# Nanobody mutations against the PTS HPr component from Gemmiger

Target, the PTS HPr component phosphorylation site from Gemmiger: MVAHLLTASRAPGSTLDTGAEDAADCVRLFWRSFIMVKQVKVSNFTEVKGIVSAAAKCYNDVGVHDMKGSIADAKSILGMMSLDYSHPVKIVCEDERDLNSVVNAIKQ

Starting binder, a nanobody (VHH): QVQLVESGGGLVQAGGSLRLSCAASGSSLFILGEGWYRQAPGKQRELVAAILRSGRTEYADSVKGRFTLSRDNAKNTVYLQMNSLKPEDTAVYYCNVFQYGDYWGQGTQVTVSS

Predicted starting complex, target first:
Amino acid sequence: MVAHLLTASRAPGSTLDTGAEDAADCVRLFWRSFIMVKQVKVSNFTEVKGIVSAAAKCYNDVGVHDMKGSIADAKSILGMMSLDYSHPVKIVCEDERDLNSVVNAIKQ
Amino acid sequence: QVQLVESGGGLVQAGGSLRLSCAASGSSLFILGEGWYRQAPGKQRELVAAILRSGRTEYADSVKGRFTLSRDNAKNTVYLQMNSLKPEDTAVYYCNVFQYGDYWGQGTQVTVSS
């Protein structure tokens, strides 16, 4: 979702027109100071279950965003089953330790 | 999909107060962060204040001590209390959520007269 703020910038046909893109980048960079994001490829249902299991152990809430803009609570298997996994998804969390524990659950 | 409705703008004299509301609704509400941004004529959109799902808040230096965010989780609504308003606070105020990044409502106009 943070990437959508960048794509909303005006993109004229000149490379010298970076000022408008800089404004969109400032909004996106603001959120990066507070919310940690990792992009992961989820290949099978076992990995989906691993994410849900790991997220359930986290103190902080964990979100997952697919490429189409759908969002799921990583603690909800029903929500996670609704996402499009044909492209990598973004796992998001306020806390880096909790984020890493979820990401590491699918690394084997 | 989240729907955001901004309200509470208006005309107020300098030194006055307004409370803006950003009400979120939708079939699958999971919001990690919400923010208020403002844009004055001829200027770039700028952060005013933000609140995270944990309750952590952040404010632009120009509004610290005058503006306060609060969140009503039961109503999925974030409030921006604006006190000691100045003419330079005149702008259109927009609510934005992190997870639906490029979604912006119509905004609510705040005009502070001397």

The site combined a helical face of the target (V27, F30, W31, F34), the loop residues I35, D61 and E94, and strand residues including V37, H65, I71 and V92. Numbering runs sequentially along each chain, with no antibody scheme. All structures and outcomes were computed, and none was checked by experiment.

Design 1. The predicted binding verdict for A to L at position 50 of the binder was that it worsened. This CDR2 alanine had rested against target F30, and the variant could not be placed reliably. Leucine may have been too bulky there.

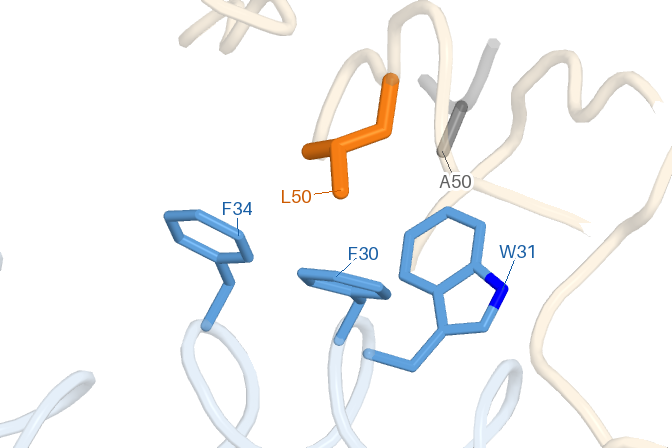
A to L at position 50 near target F30, W31 and F34, with the old side chain gray, the new one orange and target residues blue. Each close-up shows one of several predicted models, with close polar atoms joined by dashes; only those that persist from model to model count as bonds in the text.

Design 2. With Y to L at position 100, binding was expected to be poorer. The CDR3 tyrosine had only grazed target M1, too little contact to explain why the modelled complex became uncertain.

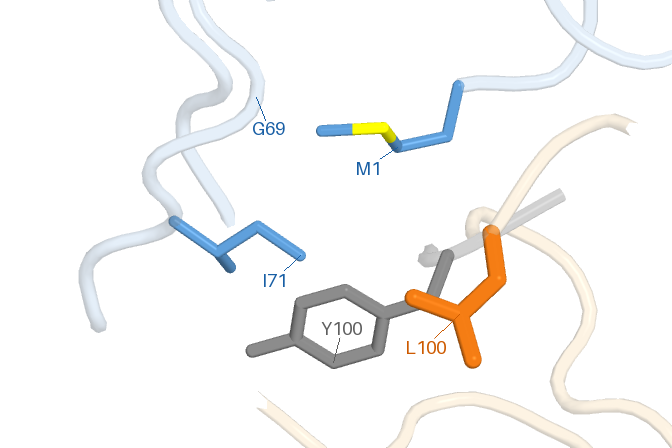
Y to L at position 100, overlaid on the earlier pose, with target M1, G69 and I71.

Design 3. Next to the running best, the variant with G to E at position 33 and F to M at position 98 was predicted to bind far worse. Binder G33 (CDR1) had brushed target W31 and I35, while binder F98 (CDR3) had packed against both, plus V37 and V92. No dependable pose emerged. Either a charge beside this hydrophobic patch or the lost ring could have been responsible.

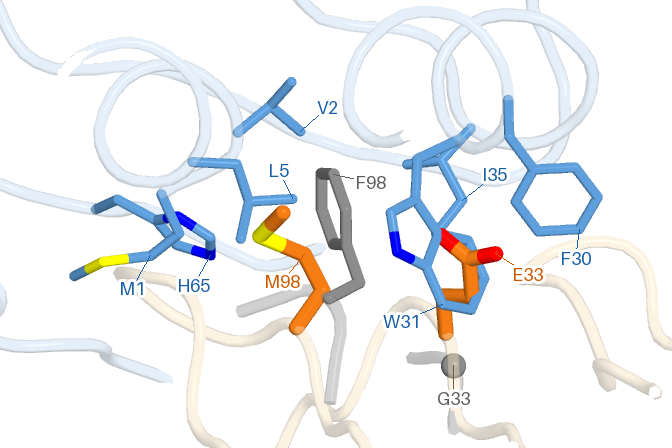
G to E at position 33 and F to M at position 98, overlaid on the earlier pose, with target residues including W31 and I35.

Design 4. For R to Y at position 53, modelled binding worsened sharply. The CDR2 arginine had formed a salt bridge with target D61. Neutral tyrosine cannot replace that pairing, which may be why the variant found no convincing placement.

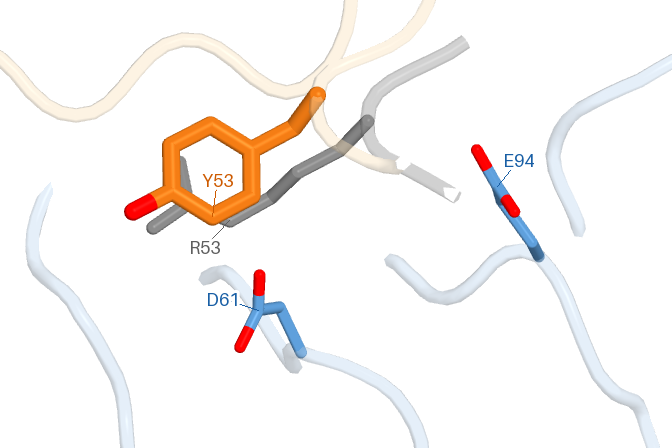
R to Y at position 53, with target D61 and E94.

Design 5. If Q was changed to L at position 99, the prediction was for poorer binding. The CDR3 glutamine had lain lightly against target M1, H65 and I71. The variant's pose was unreliable, for reasons these faint contacts left unclear.

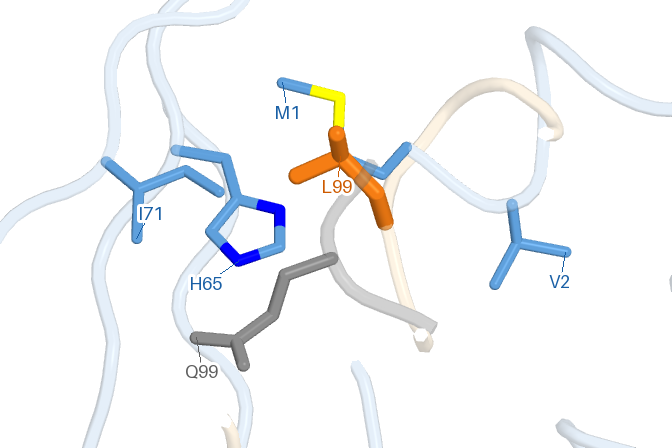
Q to L at position 99, overlaid on the earlier pose, with target M1, V2, H65 and I71.

Design 6. Next to the running best, the variant with G to W at position 101 was computed to bind about equally well. The CDR3 glycine had scarcely reached target M1, whereas tryptophan lay against target A24 and R28 in a shifted pose. The new contacts brought no clear gain, and the starting binder remained the running best.

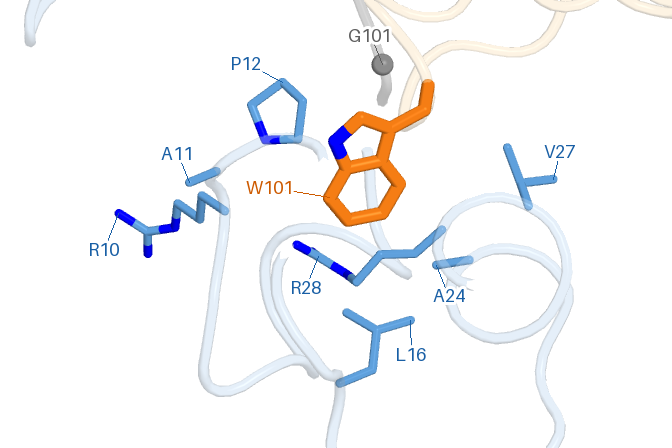
G to W at position 101, with target residues including A24, V27 and R28.

Design 7. The predicted verdict for L to W at position 32 together with F to Y at position 98 was greatly improved binding. In CDR1, L32 had contacted target I35 and V92. Tryptophan kept both, added V62, G63, C93 and E94, and hydrogen-bonded to H65. Binder Y98 retained target W31 and I35 but left V37 and V92. The pose moved, and binder R53 gained a backbone hydrogen bond to target E94. The broad indole plausibly covered the strands better, although the two mutations' contributions were not separated. Both were carried forward.

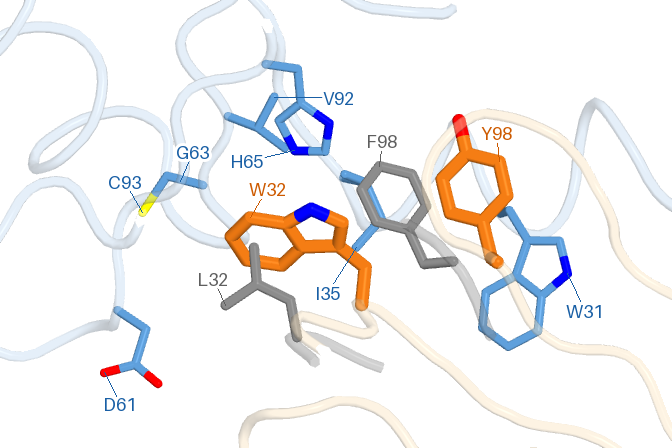
L to W at position 32 and F to Y at position 98, with target residues including W31, I35, H65 and V92.

Design 8. With Y to L at position 100 on this new background, binding was expected to be better. The tyrosine now sat against target V37, H65 and K90. Leucine kept H65 and K90 and exchanged V37 for V92, while binder R45 picked up target A23. The contrast with design 2 suggested that leucine helped only once this position lay against the strands. L100 joined the running best.

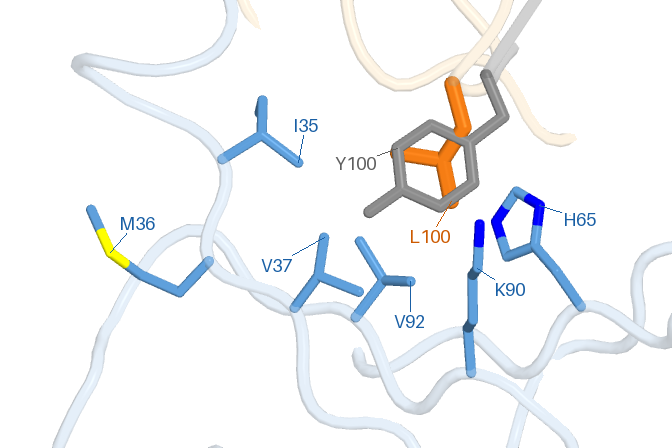
Y to L at position 100, with target residues including V37, H65, K90 and V92.

Design 9. Against the running best, the variant with D to S at position 102 was predicted to bind far worse. The CDR3 aspartate had hydrogen-bonded to target W31, whereas serine merely skimmed target A24. As the pose shifted, binder Q44 gained a hydrogen bond to target D22, but binder N96 lost its own to W31 and binder L100 left target H65 and V92. The aspartate probably helped hold CDR3 in place.

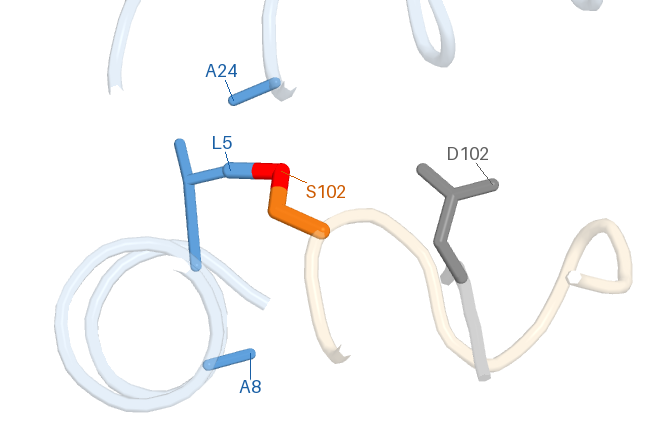
D to S at position 102, the old binder overlaid on the new pose, with target L5, A8 and A24.

Design 10. For A to L at position 50 in the current binder, computed binding worsened greatly. Alanine had fitted against target F30 and W31, and leucine met W31 and F34 in a displaced pose. Binder Y98 gained target H65, but the binder's R45, N96 and L100 lost their respective contacts with target A23, W31 and H65. As in design 1, there seemed to be room only for a small side chain.

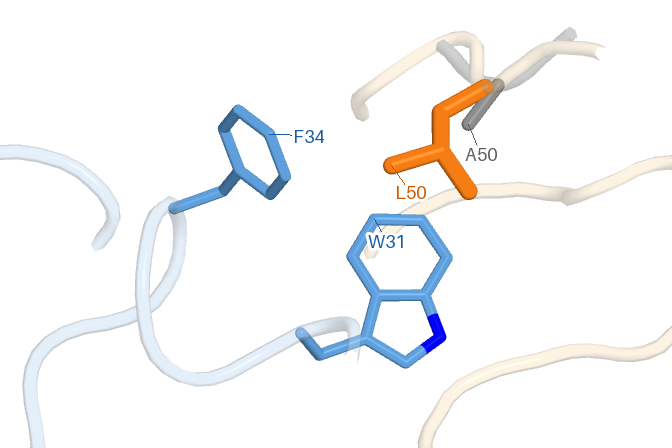
A to L at position 50, the old binder overlaid on the new pose, with target W31 and F34.

Design 11. If E was changed to L at position 34, the model pointed to much poorer binding. The CDR1 glutamate had been in marginal contact with target W31, which did not account for the variant's lack of a reliable pose.

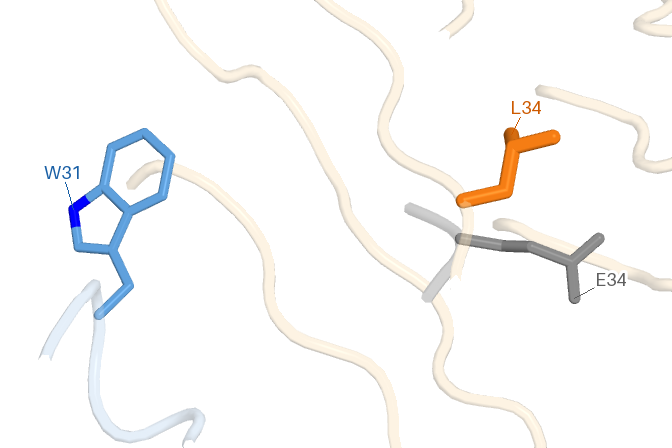
E to L at position 34, with target W31.

Design 12. Next to the running best, the variant with W to L at position 32 and R to Y at position 53 was predicted to bind far worse. It gave up both the indole that bonded to target H65 and the charge that paired with target D61, and no trustworthy complex resulted. Either loss could have contributed.

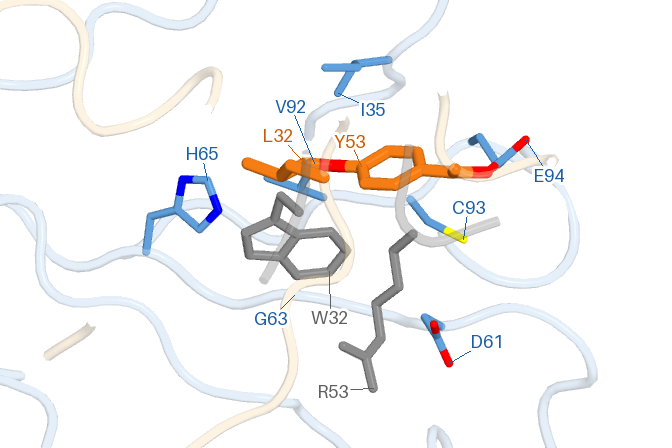
W to L at position 32 and R to Y at position 53, with target residues including D61, H65, V92 and E94.

Design 13. The modelled verdict for E to K at position 58 with Y to G at position 98 was that binding worsened severely. Binder E58 (CDR2) had leaned on target F30 and F34, and binder Y98 on target W31 and I35. The variant's placement was uncertain, and the charge reversal could not be disentangled from the missing ring.

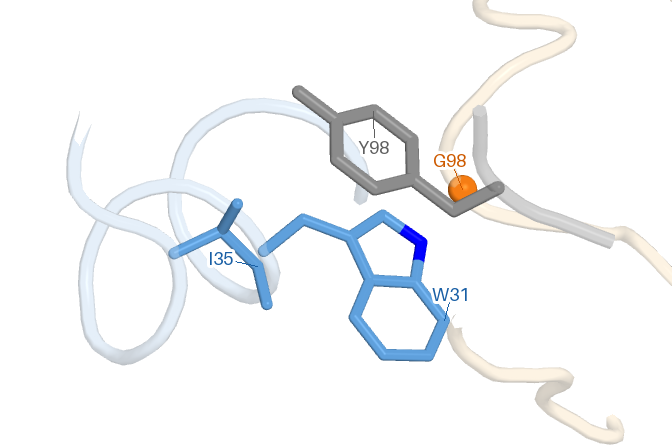
Y to G at position 98, overlaid on the earlier pose, with target W31 and I35.

Design 14. With W to V at position 32, binding was expected to be far poorer. Of tryptophan's target partners, valine kept only I35. The pose changed, binder N96 lost its hydrogen bond to target W31, and binder L100 came away from target H65 and V92. Valine was apparently too short to span the strands.

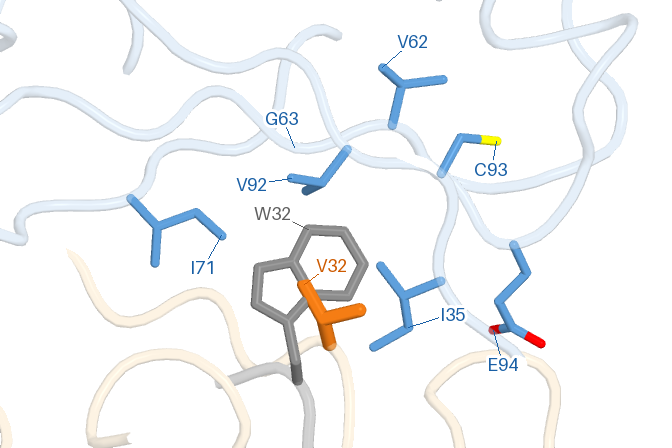
W to V at position 32, with target residues including I35, V62, G63 and V92.

Design 15. Compared with the running best, the variant with L to F at position 52 was computed to bind far worse. The CDR2 leucine had nestled against target W31, F34 and E94, and phenylalanine added F30 and I35. In the altered pose binder W32 reached target E94, but binder L100 lost target H65 and V92. The larger ring may have gained local packing at CDR3's expense.

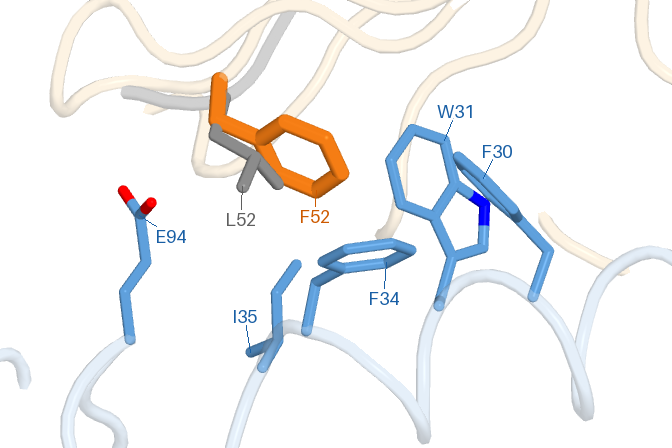
L to F at position 52, the old binder overlaid on the new pose, with target F30, W31, F34, I35 and E94.

Design 16. For Y to R at position 98, predicted binding worsened steeply. Tyrosine had covered target W31 and I35, and the arginine variant could not be positioned with confidence. A flexible, charged side chain probably suited this nonpolar surface less than an aromatic ring did.

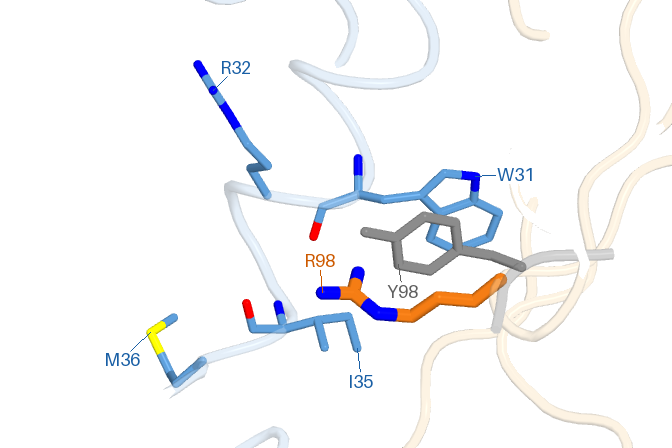
Y to R at position 98, overlaid on the earlier pose, with target W31, R32, I35 and M36.

Design 17. If G was changed to E at position 101, the prediction was for better binding. Neither residue held a lasting contact with the target, and binder R45 lost target A23, so the contacts did not explain the gain. E101 was kept.

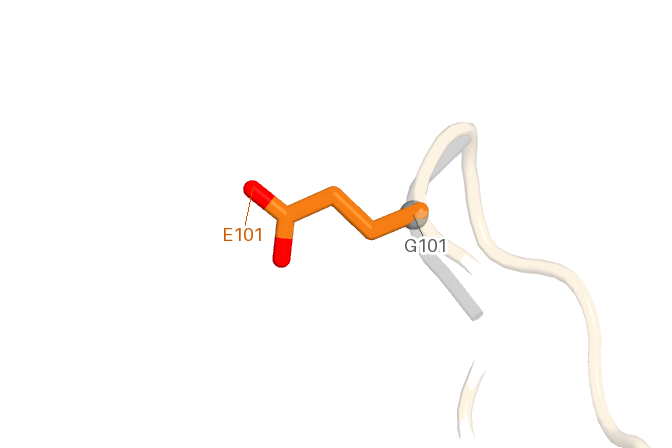
G to E at position 101, with no target residue near enough to be drawn.

Design 17 was the best overall, carrying W32, Y98, L100 and E101. Its modelled interface was confident, and it was predicted to bind far better than the starting nanobody.

Final binder: QVQLVESGGGLVQAGGSLRLSCAASGSSLFIWGEGWYRQAPGKQRELVAAILRSGRTEYADSVKGRFTLSRDNAKNTVYLQMNSLKPEDTAVYYCNVYQLEDYWGQGTQVTVSS

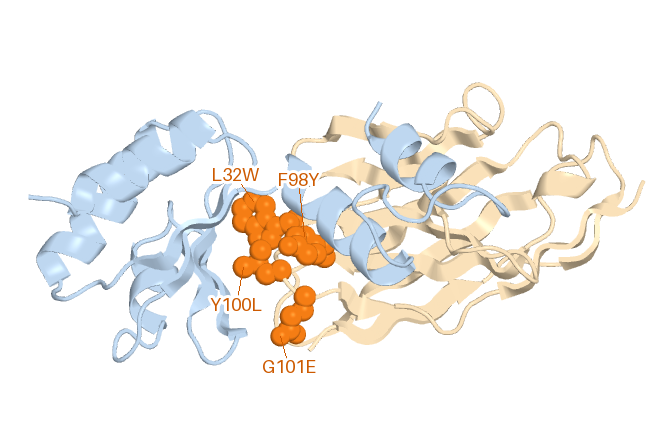
The final complex, with the target pale blue, the binder pale orange and side chains that differ from the start as orange spheres.

The predictions favored a binder that gripped both the target's aromatic helix and its neighboring strands. On the strands, they favored tryptophan at binder position 32, packing broadly and hydrogen-bonding to target H65, with leucine at 100 once that pose was established. Around target W31, they favored an aromatic ring at binder position 98, hydrogen bonds from binder N96 and D102, a small alanine at 50 and leucine at 52. Arginine at binder position 53 supplied the positive charge for target D61. Binder E34, Q99 and E101 were also preferred, for less evident reasons.

The changes to avoid, by these predictions, were extra bulk at binder positions 50 and 52, a small side chain at 32, a positive charge at 98, and loss of the salt bridge at 53 or the hydrogen bond at 102.